Biochemist: The target is an HK97 gp10 family phage protein from Paenibacillus: MSFRNGFKEYAEQMKRMTELVETETPTFVAQMGNRALAKTKKRTPVDQGLLRNGWRLSNVEREGDKWKVTLFNNTEYALYIEYGHRLVIGGKTKGRVKGRFMMTTSCKEVENEMPNHWMRFMRSLWKEAGSLD

The starting binder is a nanobody, numbered sequentially along its chain: QVQLQESGGGLVQAGGSLRLSCTTSGLSVISKTMSWFRQAPGEEREFVGAIIGFSDTTDYADSVKGRFTISRDNAKNTFYLQMNSLKTEDTAVYYCAAGTGTSYRRAEDYDYWGQGTQVTVSS

Predicted complex (target, then binder):
Amino acid sequence: MSFRNGFKEYAEQMKRMTELVETETPTFVAQMGNRALAKTKKRTPVDQGLLRNGWRLSNVEREGDKWKVTLFNNTEYALYIEYGHRLVIGGKTKGRVKGRFMMTTSCKEVENEMPNHWMRFMRSLWKEAGSLD
Amino acid sequence: QVQLQESGGGLVQAGGSLRLSCTTSGLSVISKTMSWFRQAPGEEREFVGAIIGFSDTTDYADSVKGRFTISRDNAKNTFYLQMNSLKTEDTAVYYCAAGTGTSYRRAEDYDYWGQGTQVTVSS
């Protein structure tokens, strides 16, 4: 490999990197979603089996210039367990049941970790782009 | 050409331990959910556990939680399933699998599969 060939190889690696970022970013987003899902399930009370087994991720979707995945639960009472609710008797608020914040806490933790995971992802793609086929 | 190869299966007495390995090639494991499934004769493949891409986060089937542990050695491109306190009900062919999607607990969620290794637990 000559000095000039090394310069060409770097330019080709940059081109492959651009292509890899476009094709692999949805997979990265899916894996971050899977992390949030697993953490949410672990936080869900054991005696809430239907709730625990009801957590789902959407497909990864393009939204403007960003990729998006949504963590959700279609179980009817999920909002009440997650966020808490008012105890209303006779038209008057009597008290409040505290929320568990299973999904909210898990998603926040993943968001806080995201810059480090993104850097590892980008480093791995750069190495892949540098491999000769 | 992606290849997954299981090893470490065998015969063990109930209460014993085994460690399965899954060696991968042609696959960037950092970006994949890697999992173990098992299949007893006449049964469908059953989810055992997974380790999520870009993280150490794991998820296990209730039937094995606390007894089985998944780990990863990125330098060797190898996954492990440490099986402790084995029961006769754990007898099955064990498969490793790799997937990229937003679901990981069903066999349909996985793109790549190993050939399987037999685990037999005797009483």

Where do they meet?

Structural biologist: Mainly along the target helix carrying Gln31, Asn34 and Arg35, flanked by a loop around Leu57 and a helix bearing His117 and Phe121. All structures and outcomes here are computed, with no experiment to confirm them.

Biochemist: What does I52N/T100Y/Y104T do to the binder?

Structural biologist: Ile52 in CDR2 lies against target Asn34 and Arg35. In CDR3, Thr100 touches target Thr27 and Tyr104 touches Asn34. The mutant scores far below the starting sequence and cannot be placed reliably. Lost nonpolar surface or added bulk at position 100 could be responsible.

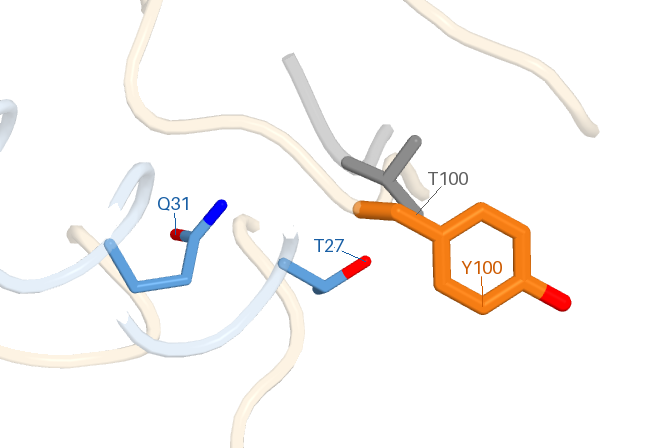
T100Y laid onto the earlier pose near target Thr27 and Gln31, with the old side chain gray, the new one orange and target residues blue. Throughout, dashed lines are the polar contacts of just the one model drawn; the text goes by what most predictions agree on, which may be fewer bonds.

Biochemist: And T100A/R105V?

Structural biologist: Thr100 meets target Thr27, while Arg105 in CDR3 sits near the similarly charged target Lys41. The pair is predicted to stabilize the complex and becomes the parent sequence. Ala100 makes a backbone hydrogen bond to target Gln31, binder Ser103 makes one to Asn34, and Tyr104 reaches target Leu37 and Ala38. Val105 only grazes Lys41. Less repulsion and a closer CDR3 fit are both plausible causes.

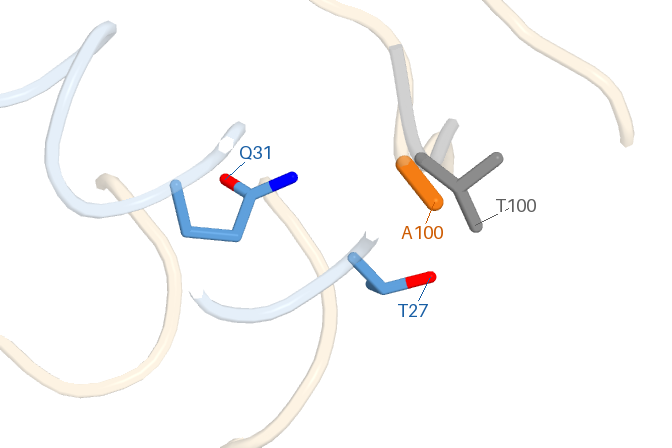
T100A beside target Thr27 and Gln31.

Biochemist: How about T33S/G53S/D56E on that parent sequence?

Structural biologist: Thr33 in CDR1 and the Gly53 backbone in CDR2 both hydrogen-bond to target Gln31; Asp56 hardly reaches target Arg35. This mutant underperforms badly in silico. Ser33 keeps its bond and Glu56 stays peripheral, but Ser53 merely rests against Gln31. The missing backbone bond is a suspect, though the replacements come together.

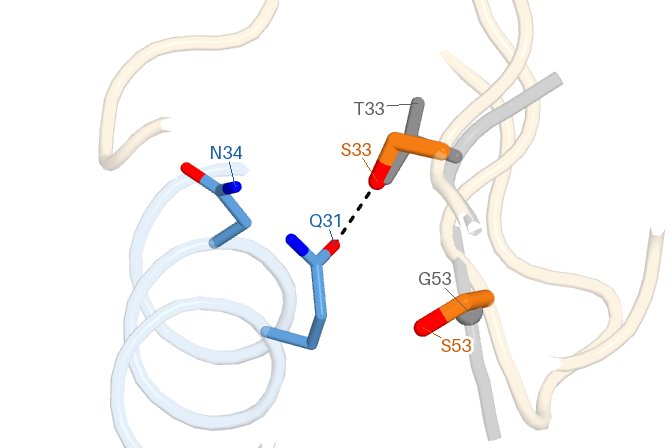
T33S and G53S with target Gln31 and Asn34.

Biochemist: What happens with A100P/S103D?

Structural biologist: These CDR3 residues use their backbones to bind the target, Ala100 at Gln31 and Ser103 at Asn34. The replacements are predicted to destabilize the complex severely, and no dependable binding mode emerges. Proline restricts the backbone and lacks an amide hydrogen, while aspartate adds a charge; either might upset the loop.

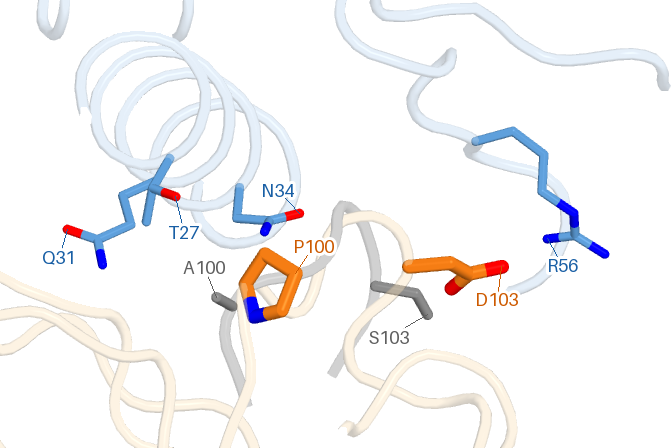
A100P and S103D near target Thr27, Gln31, Asn34 and Arg56.

Biochemist: Suppose serine goes in throughout, as G53S/A100S/G101S?

Structural biologist: Gly53 and Ala100 make backbone hydrogen bonds to target Gln31, and Gly101 in CDR3 makes one to Asn34. The mutant scores well below the parent sequence, with its placement uncertain. Where the main chain approaches this closely, even serine may not fit, or the loops may need backbone angles that favor glycine.

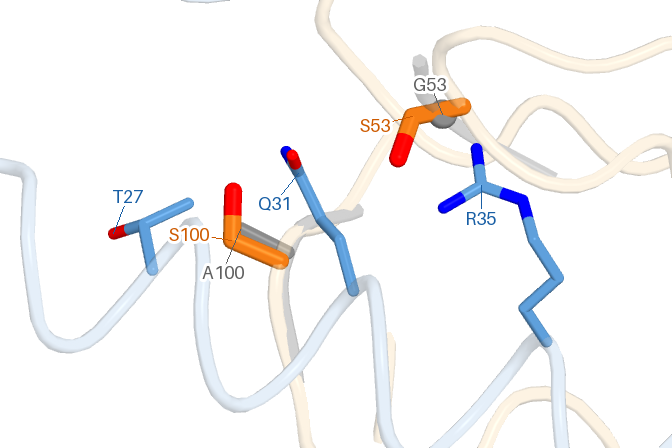
G53S and A100S among target Thr27, Gln31 and Arg35.

Biochemist: What about T57Q/G101D?

Structural biologist: Thr57 in CDR2 hydrogen-bonds to target Arg35, and Gly101 to Asn34. A large destabilization is predicted. Both bonds vanish: Gln57 leans on target Ala38, and Asp101 only brushes the target. Binder Ser103 also loses Asn34, and Thr102 leaves target Ala30 and Leu57, suggesting that CDR3 is displaced.

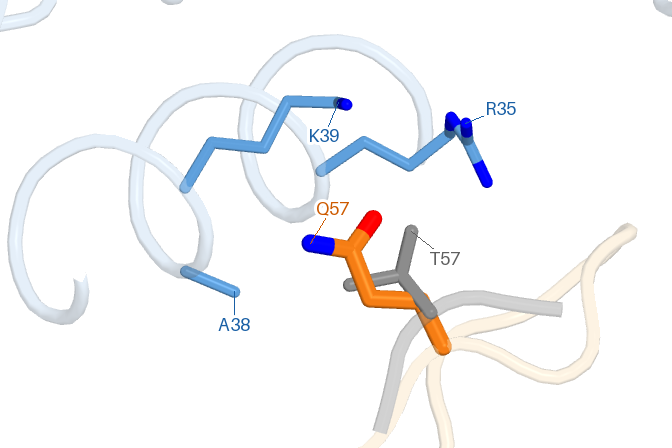
T57Q near target Arg35, Ala38 and Lys39.

Biochemist: And T33I alone?

Structural biologist: That removes the CDR1 hydroxyl bonded to target Gln31. It underperforms the parent sequence in silico. Ile33 contacts target Gln31 and Asn34, but its side chain cannot hydrogen-bond, and binder Gly53 loses its Gln31 bond too. A new salt bridge from binder Asp56 to target Arg120 apparently does not compensate. These target amides seem to prefer a polar partner.

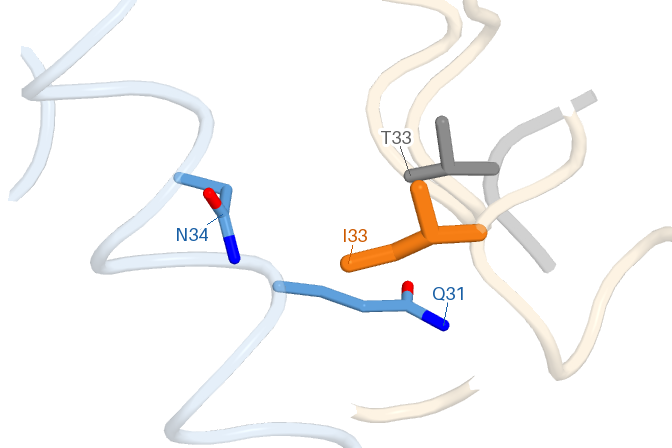
T33I facing target Gln31 and Asn34.

Biochemist: How does G53Y/F54N/T57Y fare?

Structural biologist: All are in CDR2. Gly53 bonds to target Gln31 and Thr57 to Arg35, while Phe54 nestles against target Phe28, Gln31 and Phe121, its backbone bonding to His117 and Arg120. The mutant scores far lower, without a trustworthy arrangement on the target. Tyrosines may crowd the helix, and asparagine probably suits the hydrophobic patch poorly.

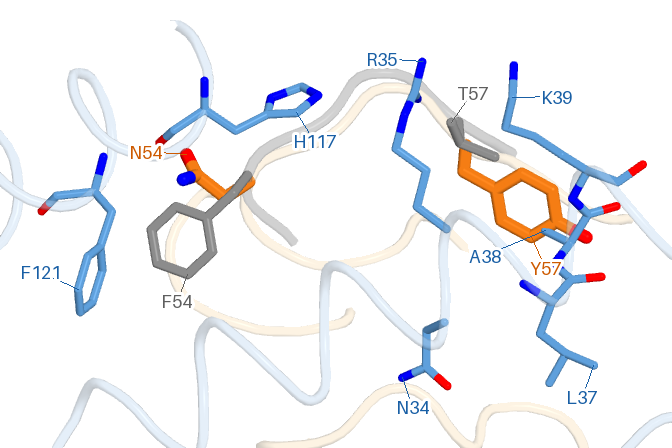
F54N and T57Y laid onto the earlier pose, near target Arg35, Ala38, His117 and Phe121.

Biochemist: What does T102H do?

Structural biologist: Thr102 in CDR3 sits against target Ala30 and Leu57, between helix and loop. This replacement by itself is predicted to destabilize the complex greatly. The new contacts are too uncertain to read, but a polar ring may be too large for that nonpolar niche.

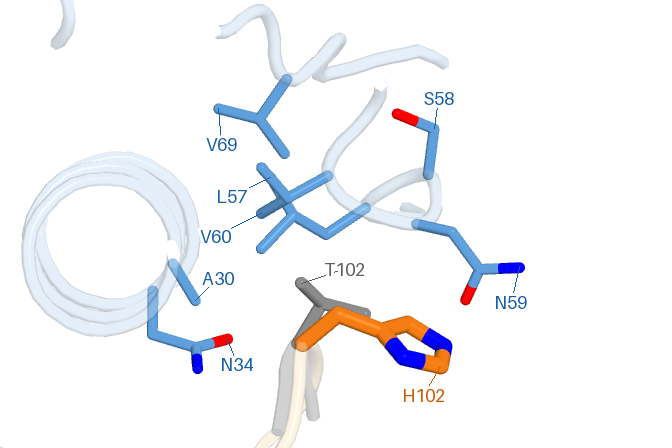
T102H surrounded by target Ala30, Asn34, Leu57 and Val60.

Biochemist: And the hydrophobic set S55F/D59L/T102I?

Structural biologist: In CDR2, Ser55 touches target Arg35 and Asp59 forms a salt bridge with target Lys41; Thr102 occupies the niche just described. The mutant underperforms by a wide margin in silico and finds no convincing placement. Leucine cannot keep the salt bridge, and the other replacements add bulk, so isoleucine cannot be judged separately.

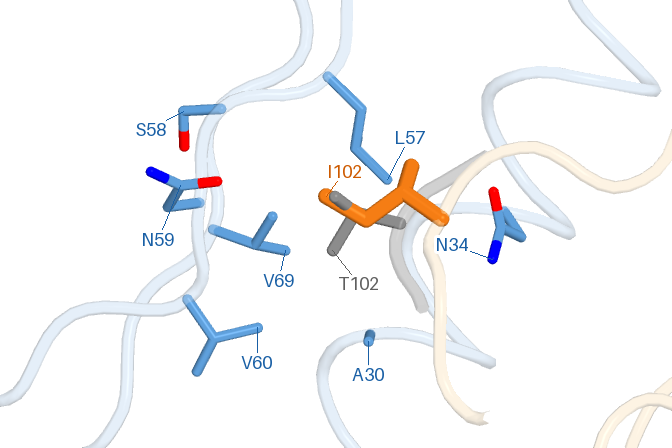
T102I near target Ala30, Asn34, Leu57 and Val60.

Biochemist: What about T57N?

Structural biologist: Binder Thr57 supplies a hydrogen bond to target Arg35. The mutant scores below the parent sequence. Asn57 bonds to the Arg35 backbone, and binder Ser55 gains a bond to that arginine, but Gly53 loses its bond to target Gln31. A small shift of CDR2 may cost more than the new contacts return.

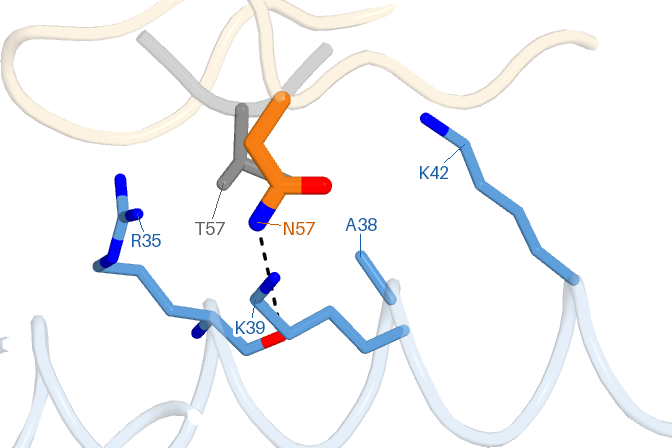
T57N alongside target Arg35, Ala38, Lys39 and Lys42.

Biochemist: And G53Q?

Structural biologist: Gly53 offers only its backbone to target Gln31. Glutamine is predicted to destabilize the complex sharply, leaving the binder's position unresolved. This isolates position 53 and agrees with the serine and tyrosine mutants: a side chain here probably obstructs the approach to the helix or distorts CDR2.

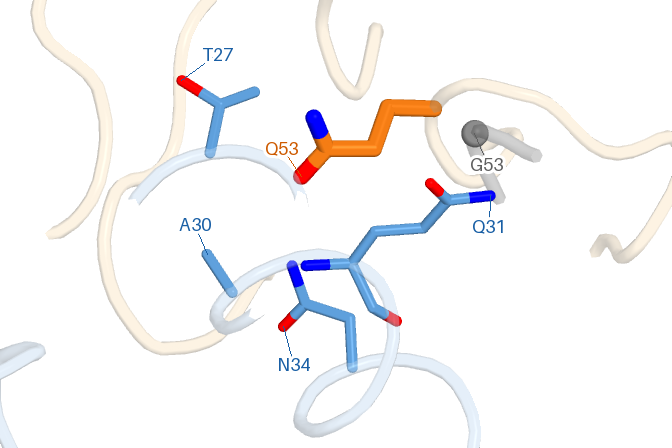
G53Q near target Thr27, Ala30, Gln31 and Asn34.

Biochemist: How does I30E/F54T/S55D compare?

Structural biologist: Ile30 in CDR1 skims target Arg120 and Ser124, Phe54 covers target Phe28 and Phe121, and Ser55 meets Arg35. The mutant underperforms in silico. Glu30 touches Ser124, Asp55 forms a salt bridge with Arg35, and Thr54 hydrogen-bonds to target His117. However, Thr54 misses Phe28, and binder Thr33 and Gly53 lose their bonds to target Gln31. The added polar contacts seem not to repay those losses.

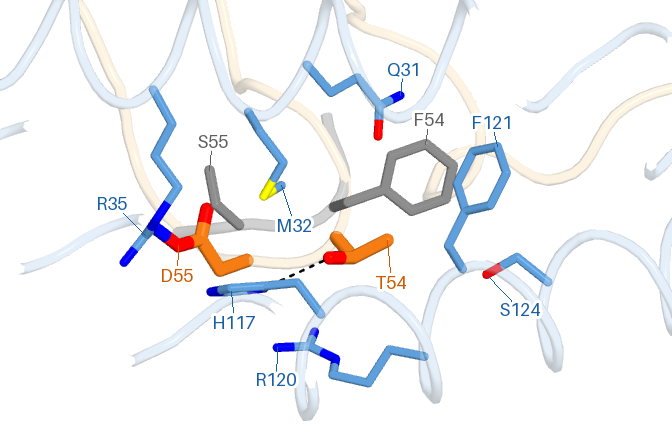
F54T and S55D with target Gln31, Arg35, His117 and Phe121.

Biochemist: What happens with S103N?

Structural biologist: Ser103 holds target Asn34 through its backbone. Asparagine is predicted to stabilize the complex, giving a new parent sequence. It keeps that bond, contacts target Arg56 and Leu57, and hydrogen-bonds to the Leu57 backbone. Binder Thr33 also gains a bond to Asn34. The longer, neutral side chain probably helps by linking the target's helix and loop, even though binder Arg106 now lies near target Arg56.

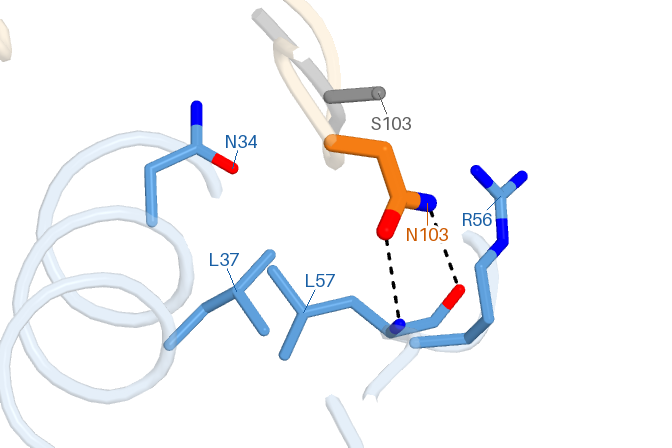
S103N among target Asn34, Leu37, Arg56 and Leu57.

Biochemist: And F54I/T102V/V105G on top of that?

Structural biologist: Phe54 contacts target Phe28, Gln31 and Phe121, with a backbone bond to His117. Thr102 touches target Ala30 and Leu57 and bonds to the Ser58 backbone; Val105 scarcely meets Lys41. The mutant outperforms the parent sequence in silico and takes its place. Ile54 keeps the patch, extends to target Met32, and makes its backbone bond to Arg120. Val102 retains the niche without the hydrogen bond, and Gly105 has no lasting contact. Better nonpolar fit is plausible, but no replacement can be credited alone.

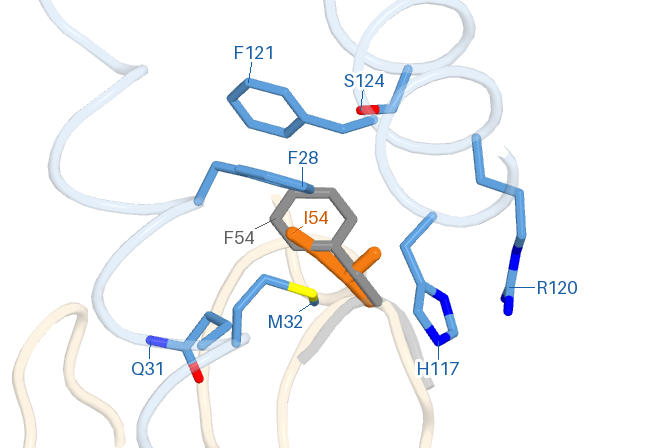
F54I against target Phe28, Met32, His117 and Phe121.

Biochemist: What about I54T/G101R?

Structural biologist: Ile54 fills that patch, and the Gly101 backbone bonds to target Asn34. The mutant scores far below the parent sequence and has no reliable docked structure. Threonine offers less hydrophobic surface, and arginine may clash where CDR3 hugs the helix.

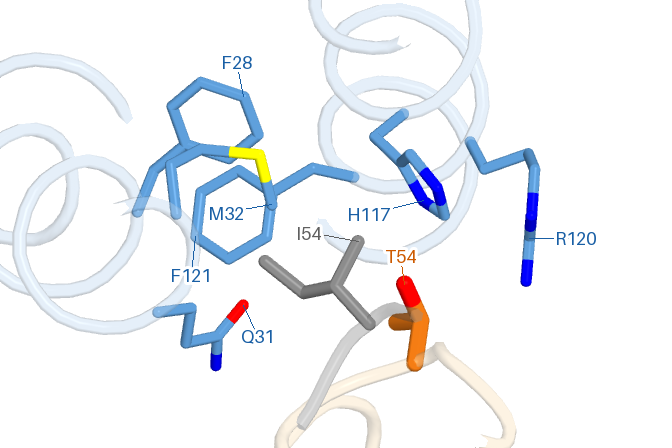
I54T near target Phe28, Met32, His117 and Phe121.

Biochemist: Which sequence comes out best overall?

Structural biologist: The one carrying F54I/T100A/T102V/S103N/R105G: QVQLQESGGGLVQAGGSLRLSCTTSGLSVISKTMSWFRQAPGEEREFVGAIIGISDTTDYADSVKGRFTISRDNAKNTFYLQMNSLKTEDTAVYYCAAGAGVNYGRAEDYDYWGQGTQVTVSS

It scores far above the start, although its predicted interface is only moderately confident.

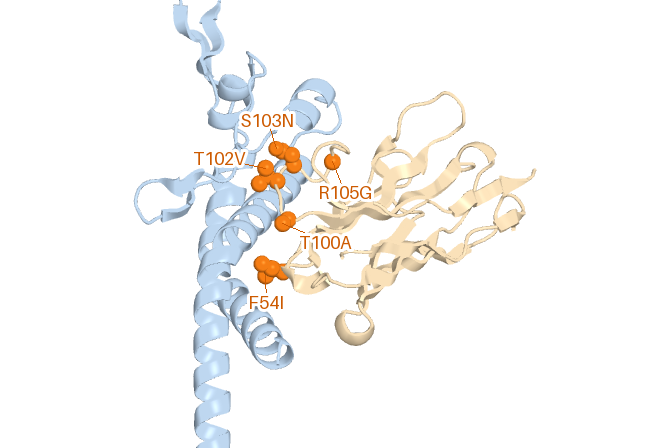
The final complex, target pale blue and binder pale orange, with side chains that differ from the start as orange spheres.

Biochemist: So what does this target want from a binder?

Structural biologist: The predictions favor close hydrogen bonding to target Gln31 and Asn34, from binder Thr33 and the backbones of Gly53, Ala100, Gly101 and Asn103. They favor a neutral amide at 103 that reaches the target loop, a hydrophobic residue at 54 against target Phe28, Met32 and Phe121, and a compact one at 102 beside target Ala30 and Leu57. Binder Thr57 is preferred opposite target Arg35, and the best model retains Tyr104 against the helix and the Asp59 salt bridge to target Lys41.

They argue against a side chain at binder position 53, a nonpolar one at 33 and a bulky ring at 102. More tentatively, since the evidence comes from combined replacements, they disfavor a side chain at 101, a small polar residue at 54 and positive charge at 105.